The target is a PqqD family protein from unclassified Theionarchaea, possibly a single domain of it: MRLFVVKTGGRTLRVRKEDFGCAILDRDLYVEGNETVYKVLELFSQGKTLEEAIHILAERENASPEEVRKDVLSLIKMFNDFGWFCEFTETEGE

The starting binder is a nanobody (VHH): QVQLVESGGGSVQPGGSLRLSCVVSGYIDSIDSVGWFRQVPGKGLEWVSGIVLSLDVKYYADSVKGRFTISQDNAKNTVYLQMNSLKPEDTAMYYCAASPTASRRESAYDYWGKGTQVTVSS

Co-folded model of the target and the binder:
């Protein structure tokens, strides 16, 4: 069973790999994400920045960095709604 | 404007199952999250489960994880809540709600259905 921890925004997320992607536990919140969610959280657990994660994923998936960026930013918006990666909301090109 | 219509409620014995449906219509491009809430008379709303439609991310309250499953059928603009291993404490009016963003707080949801009653009793 693959399990890792992501520490962000004063939270500790416990992430477990699943056949459908991943399961994430944040205290009393249980989240089921897909493979993309898993890969992004894994990169963050390794200390990658947002930009590093986008580039790594684009290379691994042989995909457009622009499309990967769009997907990752959508994930970050959702994470911020859960109270996770709040610090990214104010750094978008200002 | 977005409209939500719940269905599938009813009476069932403990240990039984029900599937709730939430049909979403109107200007559905304005929303990306559907949540299920429930209310026992005389108490506040309790968040149950939610789904982020574009990402197919599903999230659950601890009290229902492993028993309830949220899902979507994009072709029918419908969100489902499959409720298994039902308990008397699951008895409530169930509402679906929609918003542009994910949340566990009822105040974050702009659009609400009228509700469907679920009753679990022997």
């Amino acid at each position: 069973m693959r399990l890792f921890v992501v520490k962000t925004g004063g939270r500790t997320l416990r992430v477990r790999k699943e056949d459908f992607g991943c399961a994430i536990l944040d205290r009393d919140l249980y989240v089921e994400g897909n493979e993309t969610v898993y890969k992004v959280l894994e990169l963050f657990s390794q200390g990658k920045t947002l930009e590093e994660a986008i580039h790594i994923l684009a290379e691994r998936e042989n995909a457009s960095p622009e499309e990967v960026r769009k997907d990752v930013l959508s994930l970050i918006k959702m994470f911020n709604d859960f109270g996770w990666f709040c610090e990214f909301t104010e750094t978008e090109g200002e | 404007q977005v409209q939500l219509v719940e269905s599938g409620g009813g009476s069932v014995q403990p240990g039984g199952s029900l599937r709730l449906s939430c049909v979403v219509s109107g200007y559905i491009d304005s929303i990306d999250s559907v949540g299920w809430f429930r209310q026992v008379p005389g108490k506040g709303l309790e968040w149950v489960s939610g789904i982020v439609l574009s990402l197919d991310v599903k999230y659950y309250a601890d009290s229902v994880k492993g028993r309830f499953t949220i899902s979507q059928d994009n072709a029918k603009n419908t969100v489902y809540l499959q409720m298994n291993s039902l308990k008397p404490e699951d008895t409530a009016m169930y509402y679906c709600a929609a918003s542009p963003t994910a949340s566990r707080r009822e105040s974050a949801y702009d659009y609400w259905g009228k509700g469907t009653q679920v009753t679990v009793s022997s």

Residues are numbered sequentially along each chain, without an antibody numbering scheme. The site combines a target strand running through L29, Y30, V31 and E32 with a helical face bearing S74, L75, K77, M78, D81 and F82. Binder K58 and Y60 form backbone hydrogen bonds with the strand, CDR2 side chains cover the hydrophobic patch around target M78 and F82, and CDR3 reaches target D81 and D28. All structures and outcomes here are computed, and none has been tested experimentally. Each candidate is compared with the template, the best design so far.

K58H, in CDR2, leaves predicted affinity essentially unchanged. Histidine keeps the hydrogen bond to target E32, although binder Y60 stops packing against that residue. The bond joins two backbones, which probably explains why the side chain can be exchanged. The template retains K58.

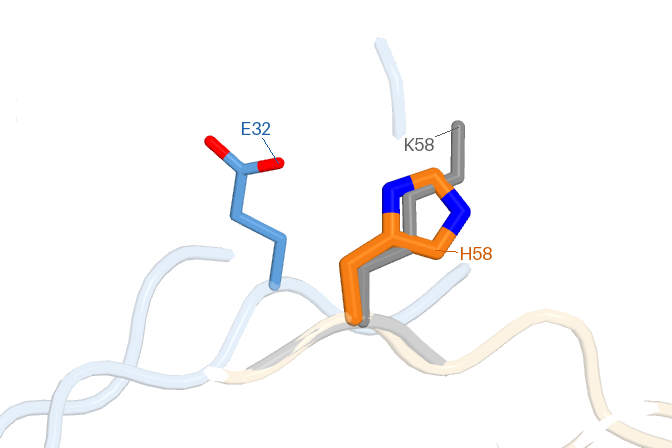
K58H beside target E32, with the old side chain in gray, the new one in orange and target residues in blue. Each close-up shows one of several predicted models, with close polar atoms joined by dashes; the text follows the consensus of the predictions, so the two can differ.

With T101I, in CDR3, predicted affinity falls sharply. Threonine rests against target D81, whereas the isoleucine candidate yields no reliable pose. A larger, purely hydrophobic group may be poorly suited to the charged surroundings of target K77 and D81. The edit is dropped.

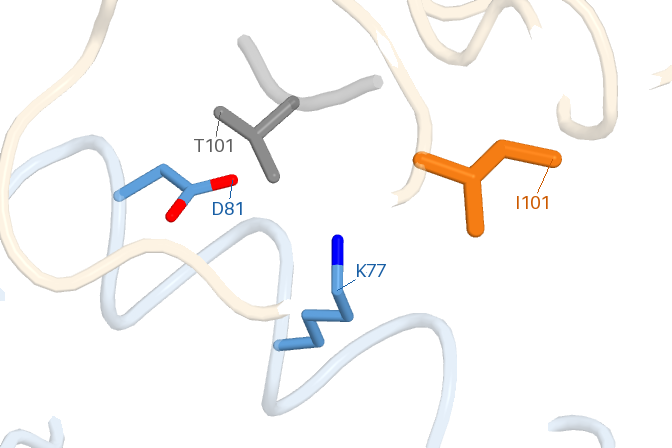
T101I laid onto the template's pose, near target K77 and D81.

D32F, in CDR1, raises predicted affinity. The aspartate has no stable contact with the target, but phenylalanine lies against S74, K77 and M78 on the helix. Binder L55 also gains contact with target D71, P100 forms a backbone hydrogen bond to K77, and A102 settles against D81, while Y60 loses its packing on E32. The ring probably helps by covering the methionine and the aliphatic stem of the lysine. This candidate becomes the template.

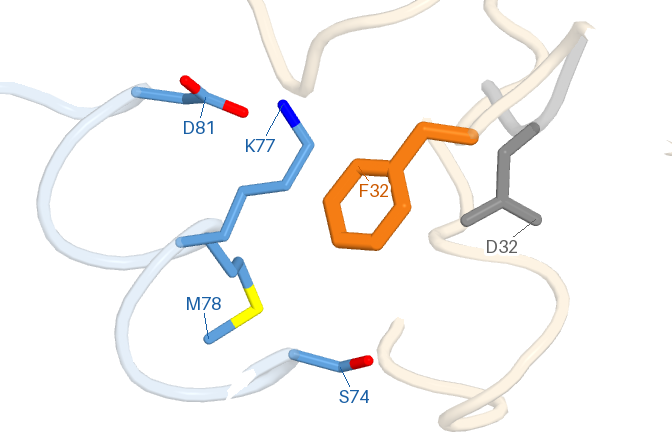
D32F with target S74, K77, M78 and D81.

T101G makes little difference to predicted affinity. Glycine only grazes target K77 and D81, binder A102 no longer packs against D81, and binder R104 comes near the like-charged target R11. Threonine's packing thus seems dispensable, suggesting that isoleucine's trouble lies in what it adds. T101 stays in the template.

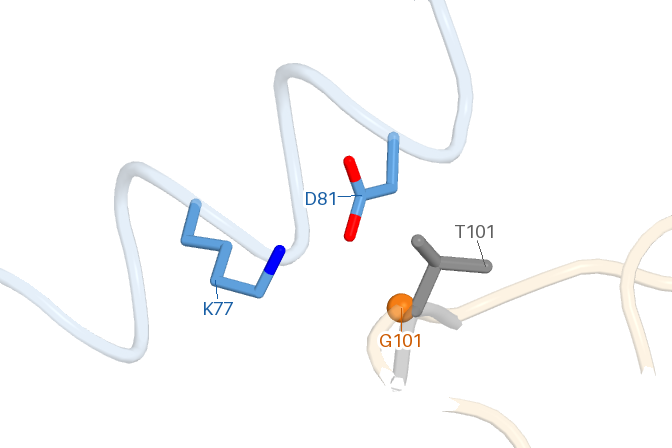
T101G near target K77 and D81.

Predicted affinity falls with F32L/L55F/D56L. Leucine at 32 loses the ring's helix contacts, and phenylalanine at 55 keeps target S74 and L75 but gives up D71 and M78. Position 56 remains marginal to target E32. Binder V57 gains target F82, but the P100 bond to K77 and the T101 contact with D81 disappear. Poorer coverage of M78 is a plausible cause, though no single edit can be blamed, and none is kept.

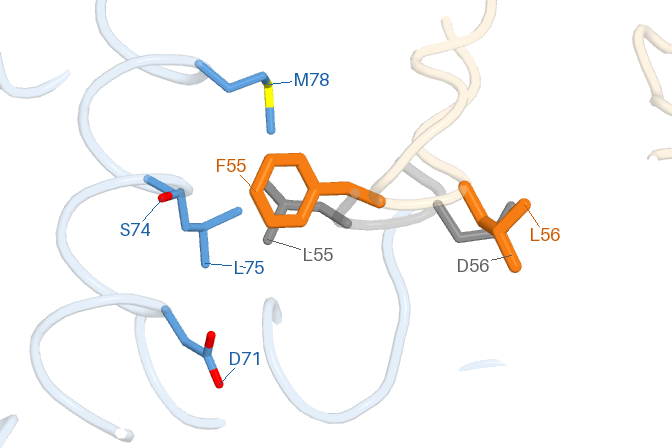
L55F and D56L with target D71, S74, L75 and M78.

L55V, in CDR2, holds predicted affinity about level. The shorter valine still touches target D71 and L75 but no longer reaches S74 or M78. A new hydrogen bond from binder S54 to target S74 may offset that loss. The template keeps leucine.

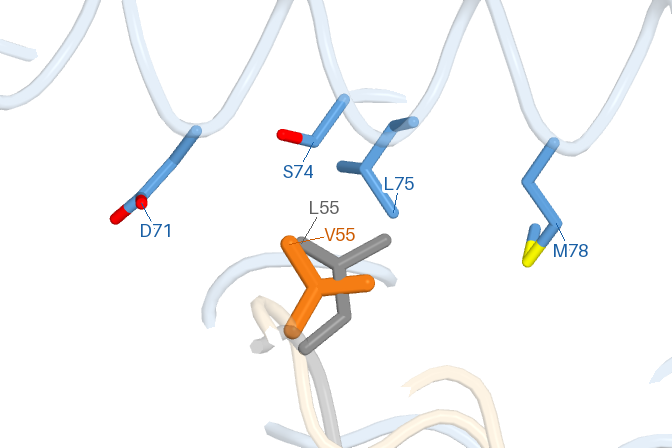
L55V with target D71, S74, L75 and M78.

V52N, also in CDR2, lowers predicted affinity. Asparagine contacts target M78 as valine does, but binder F32 loses its hold on S74, K77 and M78. A polar amide in this hydrophobic cluster appears to unsettle the neighboring ring, and valine is retained.

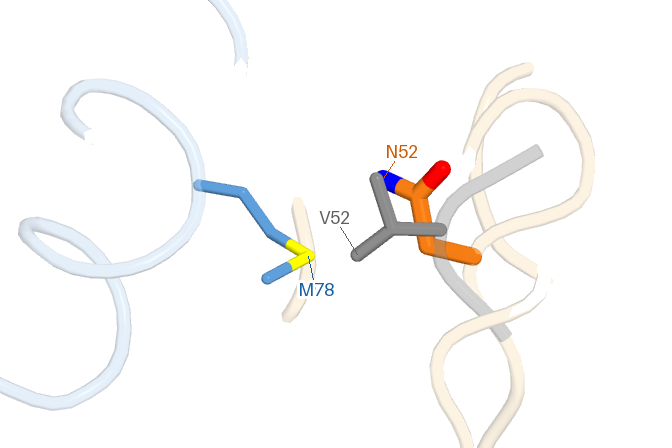
V52N beside target M78.

For V57D, predicted affinity falls steeply. This CDR2 valine packs against target M78, and with aspartate no dependable complex is modelled. The likely cost is burying a negative charge in a largely nonpolar space between strand and helix. The edit is discarded.

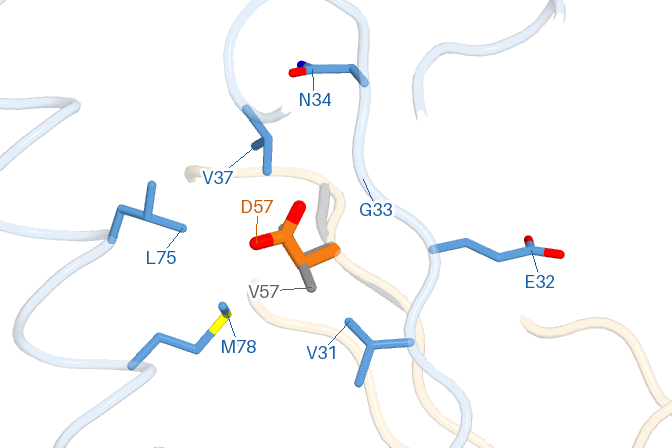
V57D laid onto the template's pose, among target V31, E32, G33, N34, V37, L75 and M78.

L55R/A102Q/R104S produces a large fall in predicted affinity. In the template, L55 lies along the target helix, A102 fits against D81 and F82, and R104 forms a salt bridge with D28. The candidate has no credible pose. Charge at a hydrophobic contact, crowding at 102 and loss of the salt bridge could each contribute, and the set is rejected.

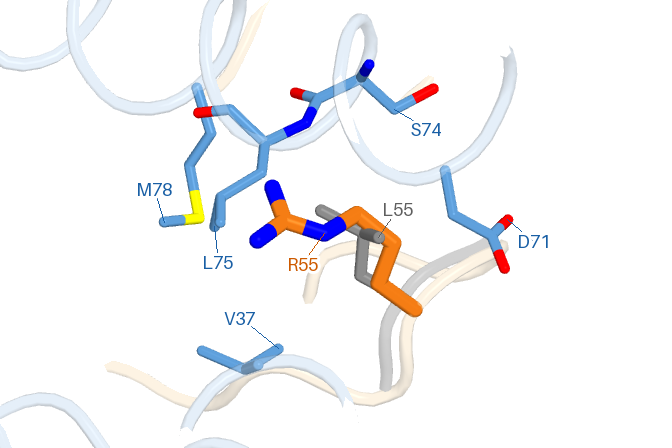
L55R laid onto the template's pose, near target V37, D71, S74, L75 and M78.

Under F32V/L55I/Y59W, predicted affinity falls a long way. The edits alter both helix-packing residues and the CDR2 tyrosine that spans target L29, V31 and F82, and no pose is assigned with confidence. All the replacements are hydrophobic, so shape may matter: valine has less reach than phenylalanine, and tryptophan needs more room than tyrosine. The template is unchanged.

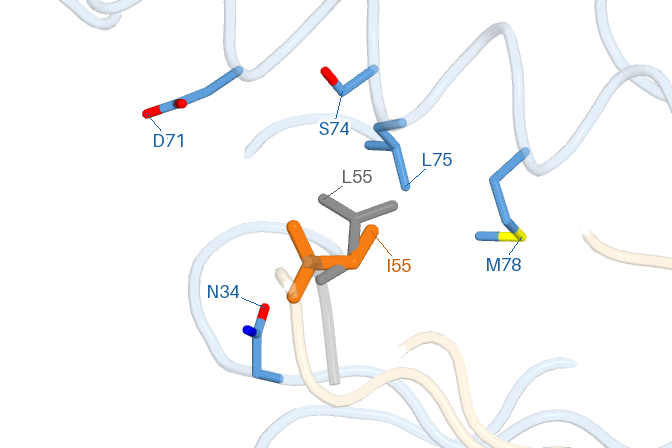
L55I with target N34, D71, S74, L75 and M78.

Predicted affinity rises with D56N/P100K/T101R. The edited positions keep much the same contacts: N56 skims target E32, K100 hydrogen-bonds to K77 through its backbone, and R101 lies against D81. Binder L55 makes a backbone hydrogen bond to target N34 but leaves D71, F32 leaves S74, and R104 approaches target R11. Every edit makes the binder more positive, which may suit the nearby acidic residues, although their separate effects are unknown. The whole set enters the template.

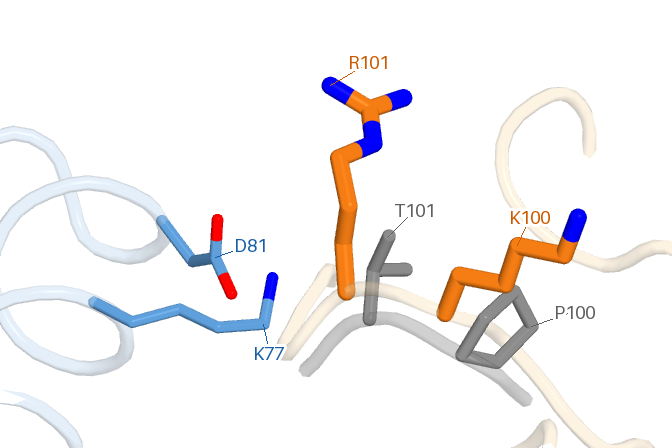
T101R and P100K with target K77 and D81.

S54L, in CDR2, has no appreciable effect on predicted affinity. Serine and leucine alike only brush target S74, so the added hydrophobic bulk apparently finds little to cover. Serine stays.

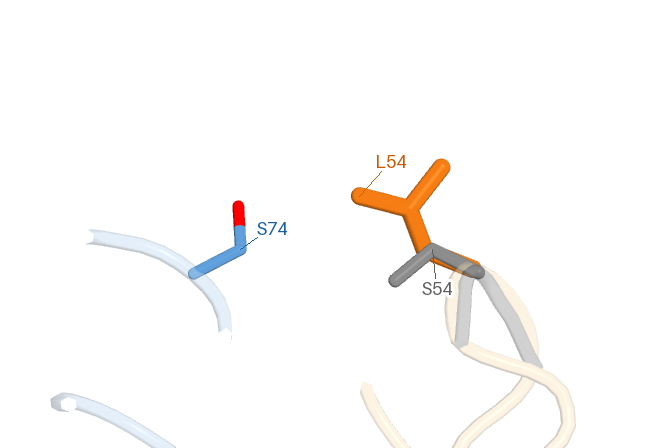
S54L beside target S74.

K58S/K100D/R101M brings a steep fall in predicted affinity. The template uses these positions to contact target E32, K77 and D81, but the candidate gives no trustworthy pose. Serine and aspartate could in principle preserve the backbone bonds, so removing positive charges and adding a negative one near D81 is a more plausible cause. These edits are not carried forward.

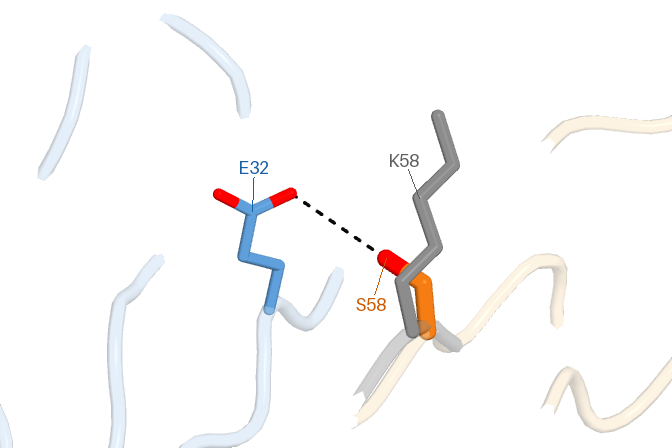
K58S beside target E32.

With A108R, in CDR3, predicted affinity rises. Alanine has no lasting target contact, and arginine only just reaches E94 at the target's acidic C-terminus. So faint a contact does not explain the gain, though longer-range electrostatic attraction may contribute. This candidate becomes the template.

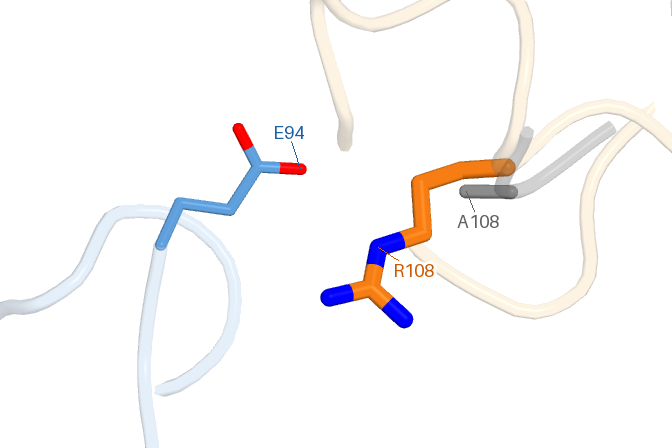
A108R near target E94.

R104F, in CDR3, causes predicted affinity to fall. Phenylalanine preserves the packing against target L29 but cannot form arginine's salt bridge with D28. The charge pairing therefore seems to supply something that packing alone does not, and R104 is retained.

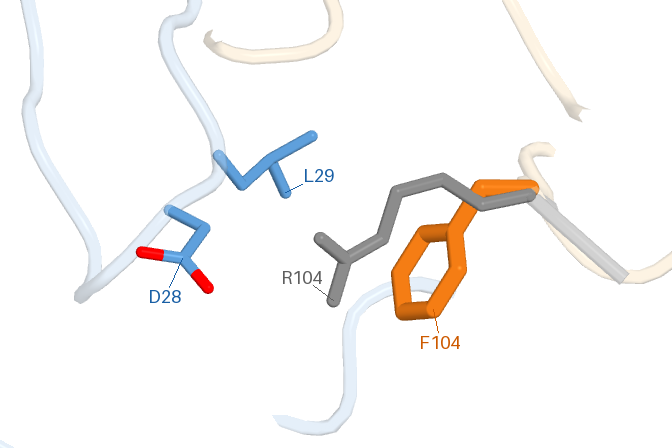
R104F with target D28 and L29.

Y59D/R101G/R105N lowers predicted affinity drastically. In the template, Y59 covers target L29, V31 and F82, R101 forms a salt bridge with D81 and a hydrogen bond to the E92 backbone, and R105 lightly touches E94. The candidate has no reliable pose. Aspartate on the hydrophobic patch is a likely liability, as is the loss of both arginines, but their shares cannot be separated. The edits are dropped.

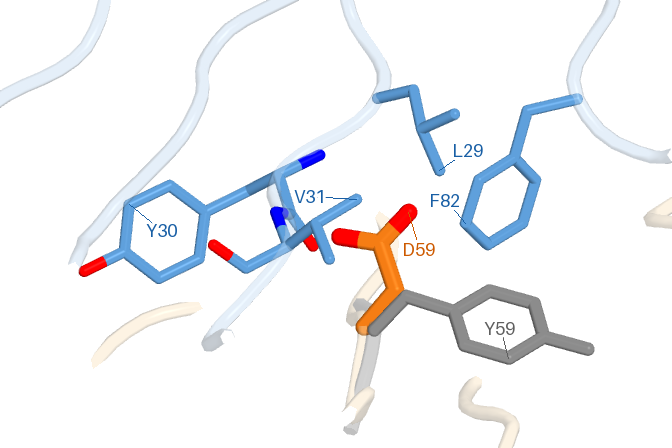
Y59D laid onto the template's pose, with target L29, Y30, V31 and F82.

The best design overall carries D32F/D56N/P100K/T101R/A108R. Its interface is modelled with confidence, and its predicted affinity is far above that of the starting binder. Its sequence is: QVQLVESGGGSVQPGGSLRLSCVVSGYIDSIFSVGWFRQVPGKGLEWVSGIVLSLNVKYYADSVKGRFTISQDNAKNTVYLQMNSLKPEDTAMYYCAASKRASRRESRYDYWGKGTQVTVSS

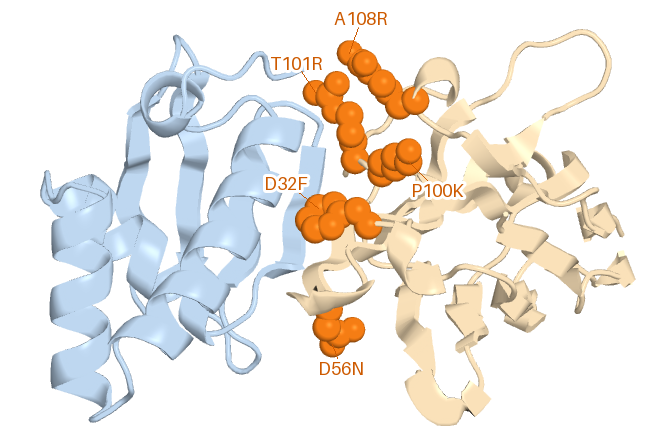
The final complex, with the target in pale blue, the binder in pale orange and side chains that differ from the start as orange spheres.

For this target, the predictions favor a hydrophobic center bordered by positive charge. Binder F32, V52, L55 and V57 surround target M78, with an aromatic ring preferred to aspartate at 32 and nonpolar side chains at 52 and 57. Leucine and valine serve about equally at 55. Binder Y59 covers target L29, V31 and F82, and is changed only in combinations that fare much worse. Binder positions 58 and 60 pair with the target strand through their backbones, and 58 accepts lysine or histidine.

In CDR3, the predictions favor arginine at 104 opposite target D28, arginine at 108 near the acidic tail, and K100 with R101 near D81, this pair supported only together with N56. The small A102 fits against target D81 and F82. The models argue against polar or acidic side chains in the hydrophobic center, isoleucine at 101, and combinations that strip positive charge from CDR3.